Student: The target is a NifU domain-containing protein from Salacisavirus pssm2: MSDNQYEYLKRQHYLATHMELTEENVVRVLEELAPYVEADGGFLQFVEIEEETGYVKVRLGGACETCAMSAMTLKQGIEKKVMSEIPDCVGVVQVL

The starting antibody Fv is: VH: EVKLEESGGGLVQPGGSMKLSCAASGFTVGDVYIDWVRQSPEKGLEWVAEIRSKRRNSAIHYAESVKGRFTVSRDDSKSSVYLQMNSLRAEDTGIYYCSGFVAAYWGQGTLVTVSA VL: QVVLTQSPGIMSASPGEKVTITCSASSSINLIYWFQQKPGTSPKLWIYSTSNLASGVPARFRGSGSGTSYSLTISRMEAEDAATYYCQQDYFTSTTFGGGTKLEIK

Tutor: All structures and binding outcomes here are computed predictions, not assay results.

Student: Numbering each chain sequentially, the first round is light N30R + T95S. Neither original residue steadily touches the target. Which way would binding move?

Tutor: Upward, the prediction says, so both carry forward. Light Arg30 lies against target Pro87 and hydrogen-bonds to its backbone, while light Ser95 makes no steady contact. Arginine's reach may explain the gain, though neither replacement is tried alone.

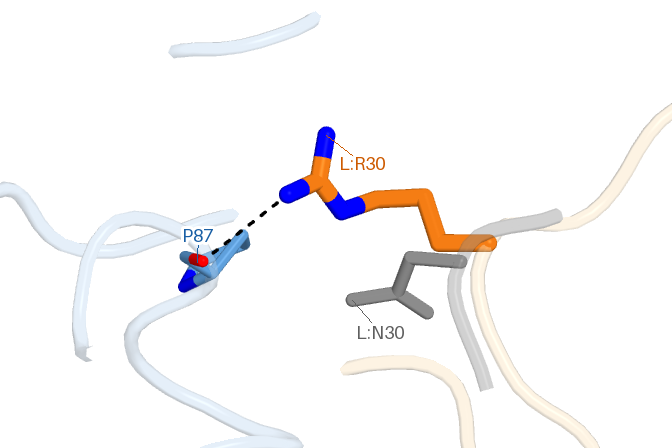
Light N30R near target Pro87, with the old side chain gray, the new one orange and the target blue. Throughout, dashed lines are the polar contacts of just the one model drawn; the text follows the consensus of the predictions, so the two can differ.

Student: Heavy Val32 rests on target Pro35 and Tyr36. Does V32P outperform the running best?

Tutor: No, it is predicted to underperform. Proline keeps Tyr36 but loses Pro35, and its rigid ring may distort the loop.

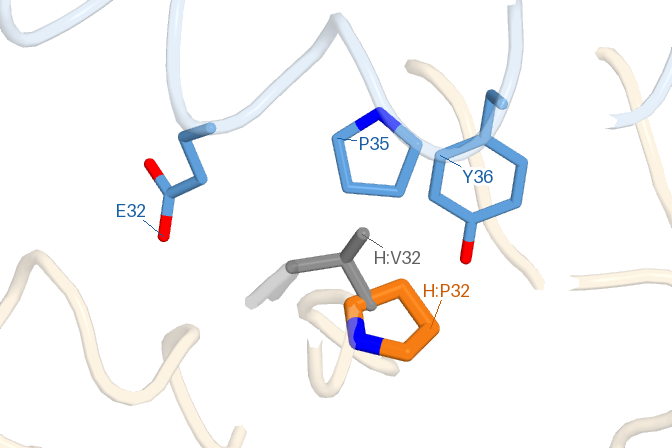
Heavy V32P with target Glu32, Pro35 and Tyr36.

Student: Heavy Ser53 hydrogen-bonds to target Glu32 through both backbone and side chain. How does S53D compare?

Tutor: It is predicted to do far worse, with no reliable binding arrangement. Aspartate probably swaps a hydrogen-bond donor for a charge that repels the glutamate.

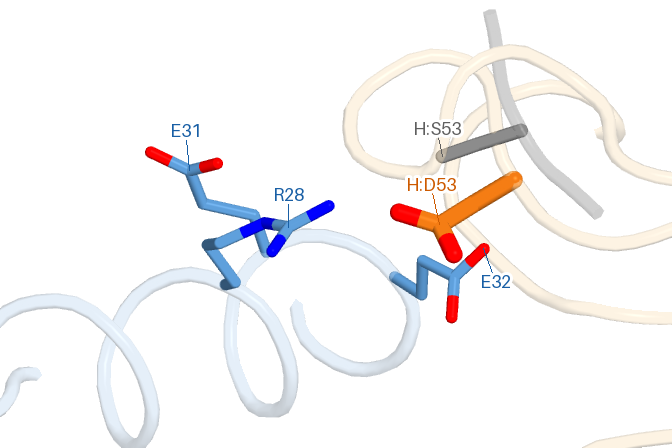
Heavy S53D, overlaid on the earlier pose, with target Arg28, Glu31 and Glu32.

Student: Heavy Arg56 forms salt bridges with target Glu32 and Glu85; light Tyr48 touches target Gln76 and hydrogen-bonds to Glu79. Would heavy R56Y + light Y48W destabilise the complex?

Tutor: Yes, severely, in the model. Both new rings make contact, but the salt bridges and that hydrogen bond vanish. Either loss could contribute.

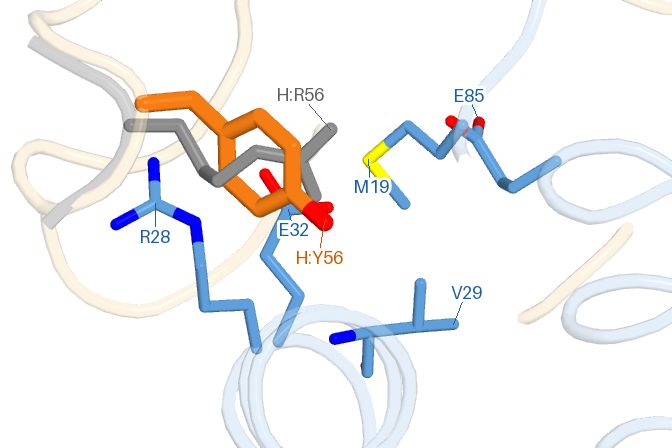
Heavy R56Y with target Arg28, Glu32 and Glu85.

Student: Heavy Phe101, in CDR-H3, nestles among target Leu33, Tyr36, Val37, Leu74, Gly77 and Ile78. What would you expect from F101H?

Tutor: Expect much weaker binding, with no dependable pose. Histidine is probably too small and polar for this hydrophobic pocket.

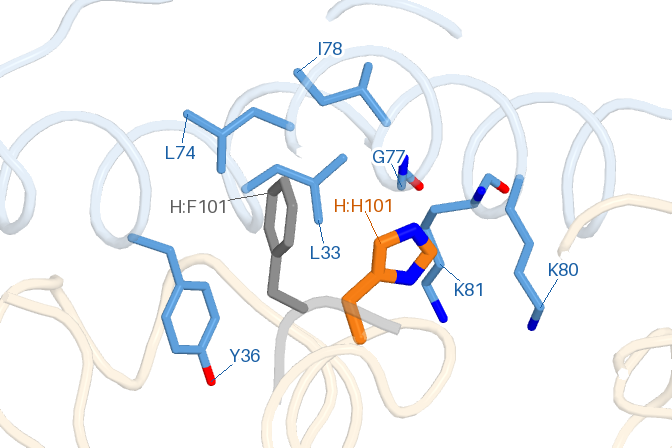
Heavy F101H, overlaid on the earlier pose, with target Leu33, Tyr36, Leu74 and Ile78.

Student: Heavy Tyr33 touches target Glu32, Leu33 and Lys81, and light Asp90 forms a salt bridge with target Lys80. Where would heavy Y33I + light D90M take binding?

Tutor: Sharply downward, by prediction, and the model cannot place the antibody with confidence. Losing the broad ring, the charge pair or both could be responsible.

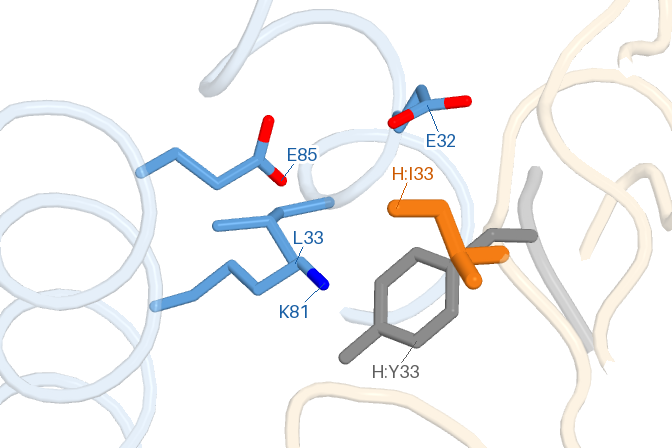
Heavy Y33I, overlaid on the earlier pose, with target Glu32, Leu33 and Lys81.

Student: Heavy R56G + F101L changes the arginine bridging those glutamates and the ring in the pocket. Does it beat the running best?

Tutor: No, predicted binding falls. Glycine only grazes target Glu32, and leucine keeps target Leu33, Gly77 and Ile78 but loses Tyr36, Val37 and Leu74. Lost charge pairing and a less filled pocket may both matter.

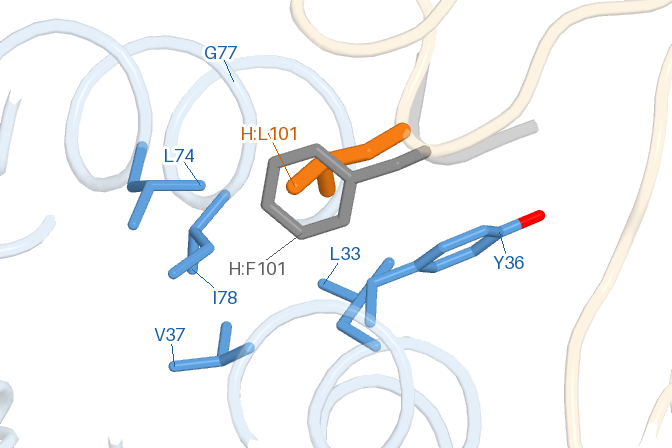
Heavy F101L with target Leu33, Tyr36, Val37, Leu74, Gly77 and Ile78.

Student: Heavy Gly100 just brushes target Tyr36, and light Phe92 lies on target Thr17 and Glu85. How do you rate heavy G100I + light F92M?

Tutor: Far below the running best in predicted binding, without a trustworthy pose. Isoleucine may crowd the loop beside heavy Phe101, or methionine may substitute poorly for a flat ring.

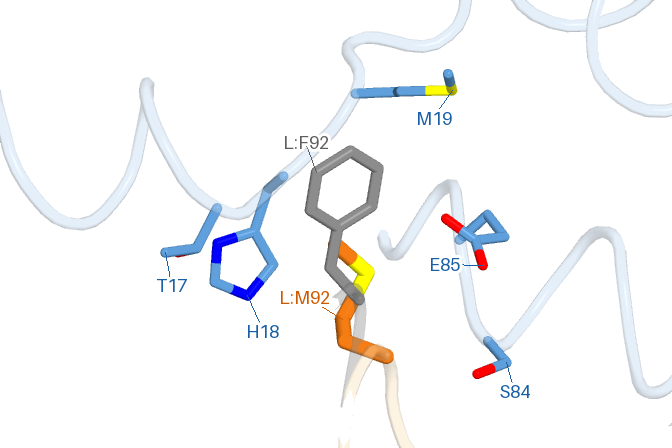
Light F92M with target Thr17, His18, Met19, Ser84 and Glu85.

Student: Heavy Ala104 touches target Met69, and light Tyr48 meets target Gln76 and Glu79. Would heavy A104I + light Y48H destabilise the complex?

Tutor: No, it is predicted to be stabilised, and both join the running best. Isoleucine adds target Thr73, while histidine hydrogen-bonds to the backbone of target Gln76 and touches Glu79 and Lys80. Extra hydrophobic surface and a compact polar ring could each help.

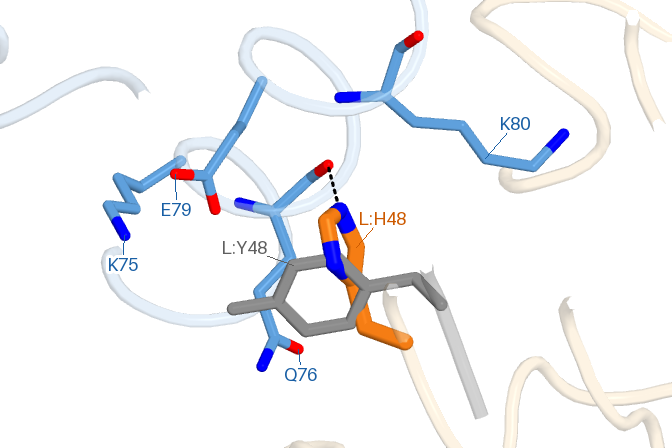
Light Y48H with target Gln76, Glu79 and Lys80.

Student: Heavy Phe101 occupies the pocket, and light Phe92 now touches target Thr17, Met19 and Glu85, with backbone bonds to Ser84. What should heavy F101Y + light F92L do?

Tutor: Expect weaker binding. Tyrosine hydrogen-bonds to the backbone of target Leu74 but loses Ile78, and leucine retains only Thr17. The new bond apparently cannot offset the combined losses.

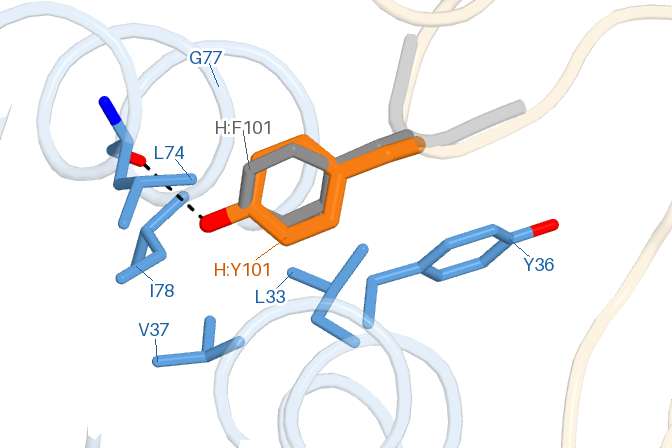
Heavy F101Y with target Leu33, Tyr36, Val37, Leu74, Gly77 and Ile78.

Student: Heavy Asp31 skims target Glu31, Glu32 and Pro35. Which way would D31K move binding?

Tutor: Probably nowhere; the prediction stays flat, and aspartate remains. Lysine's contacts are just as faint, so it may sit too peripherally for charge reversal to matter.

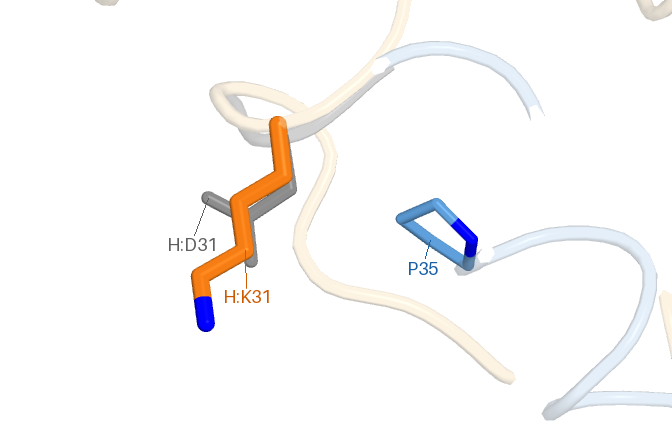
Heavy D31K with target Pro35.

Student: Heavy Val32 rests on target Pro35 and Tyr36, and heavy Gly100 hardly reaches Tyr36. Is V32E + G100Y an improvement?

Tutor: No, it is predicted to be far worse, with no convincing pose. Charge against a nonpolar patch and bulk in place of glycine are both plausible causes.

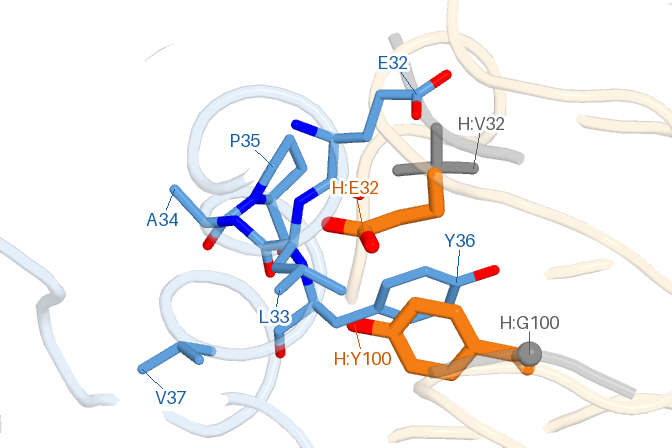
Heavy V32E + G100Y, overlaid on the earlier pose, with target Pro35, Tyr36 and Val37.

Student: Heavy Asp31 makes only glancing contact, while heavy Arg55 forms a salt bridge with target Glu31. How does D31Y + R55D compare?

Tutor: It is predicted to underperform badly. Tyrosine remains peripheral, and heavy Asp55 gains a backbone bond to target Arg28 but sits near Glu31. Repulsion there is the likelier cause, though it is not isolated.

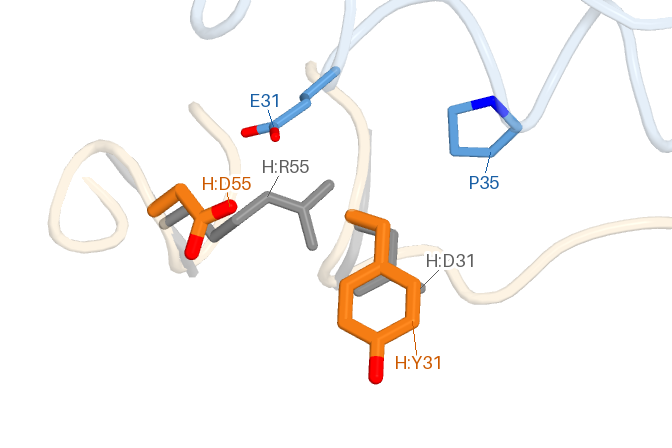
Heavy D31Y + R55D with target Glu31 and Pro35.

Student: Heavy Val102 touches target Gly77, Lys80 and Lys81. Would V102A destabilise the complex?

Tutor: No, the model favors it, and it joins the running best. Alanine keeps those contacts and adds a backbone hydrogen bond to Lys80, while light Asp90 gains a bond to target Ser84. The smaller side chain probably lets the loop settle closer.

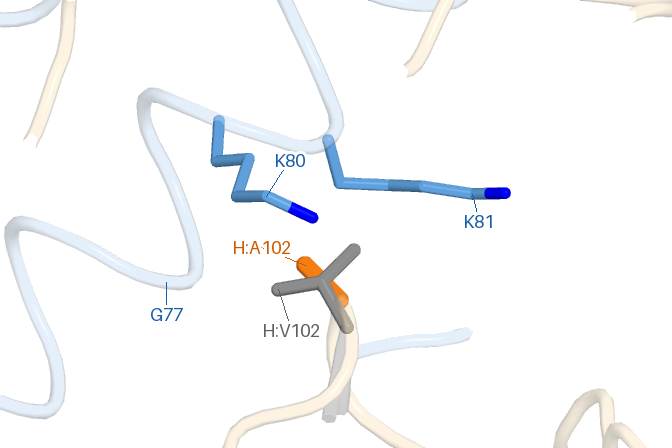
Heavy V102A with target Gly77, Lys80 and Lys81.

Student: Heavy Phe101 still lines the hydrophobic pocket. What would you expect from F101Q?

Tutor: Weaker predicted binding. Glutamine hydrogen-bonds to the backbone of target Leu74 but lies against only Leu33 and Tyr36. Filling the pocket seems to matter more than that bond.

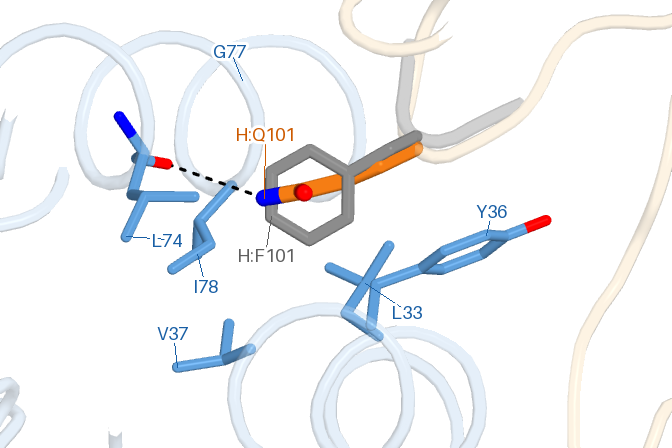
Heavy F101Q with target Leu33, Tyr36, Val37, Leu74, Gly77 and Ile78.

Student: Heavy Tyr105 touches target Tyr36 and Met69 and hydrogen-bonds to Asp40. Where would Y105F take binding?

Tutor: The prediction is about level, so tyrosine stays. Phenylalanine loses the Asp40 bond but keeps both ring contacts, suggesting the hydroxyl adds little.

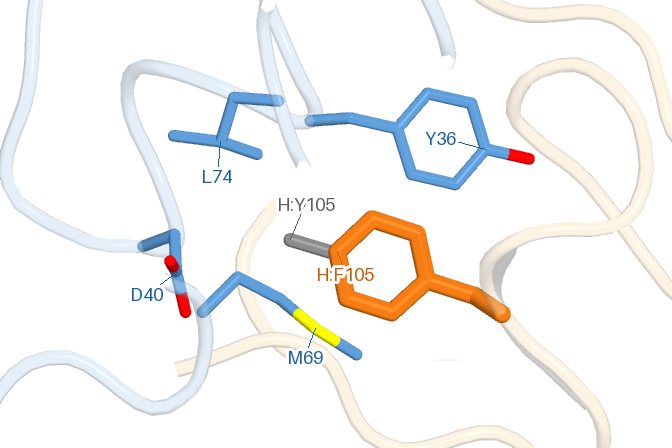
Heavy Y105F with target Tyr36, Asp40, Met69 and Leu74.

Student: Which design is best overall?

Tutor: The one with heavy V102A + A104I and light N30R + Y48H + T95S, predicted to bind far better than the start: VH: EVKLEESGGGLVQPGGSMKLSCAASGFTVGDVYIDWVRQSPEKGLEWVAEIRSKRRNSAIHYAESVKGRFTVSRDDSKSSVYLQMNSLRAEDTGIYYCSGFAAIYWGQGTLVTVSA VL: QVVLTQSPGIMSASPGEKVTITCSASSSIRLIYWFQQKPGTSPKLWIHSTSNLASGVPARFRGSGSGTSYSLTISRMEAEDAATYYCQQDYFTSSTFGGGTKLEIK

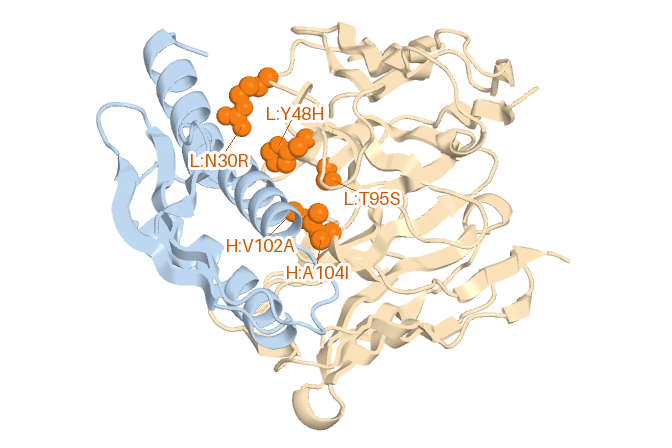
The final complex, target pale blue and binder pale orange, with changed side chains as orange spheres.

Student: What does this target want from a binder?

Tutor: The predictions favor phenylalanine at heavy 101, filling the hydrophobic pocket, with a small alanine at heavy 102 and valine at heavy 32 against target Pro35 and Tyr36. Target Glu31, Glu32 and Glu85 appear to want donors and positive charge, supplied by heavy Arg52, Ser53, Arg55 and Arg56.

Evidence from paired replacements is less certain, but supports keeping heavy Tyr33 and Gly100, light Asp90 opposite target Lys80, and light Phe92. It also favors hydrophobic bulk at heavy 104, a long donor at light 30 and a compact polar ring at light 48. Heavy 31 tolerates lysine, and heavy 105 can spare its hydroxyl.

The predictions argue against acids facing the target's glutamates, polar groups in the pocket, proline at heavy 32 and, more tentatively, bulk at heavy 100.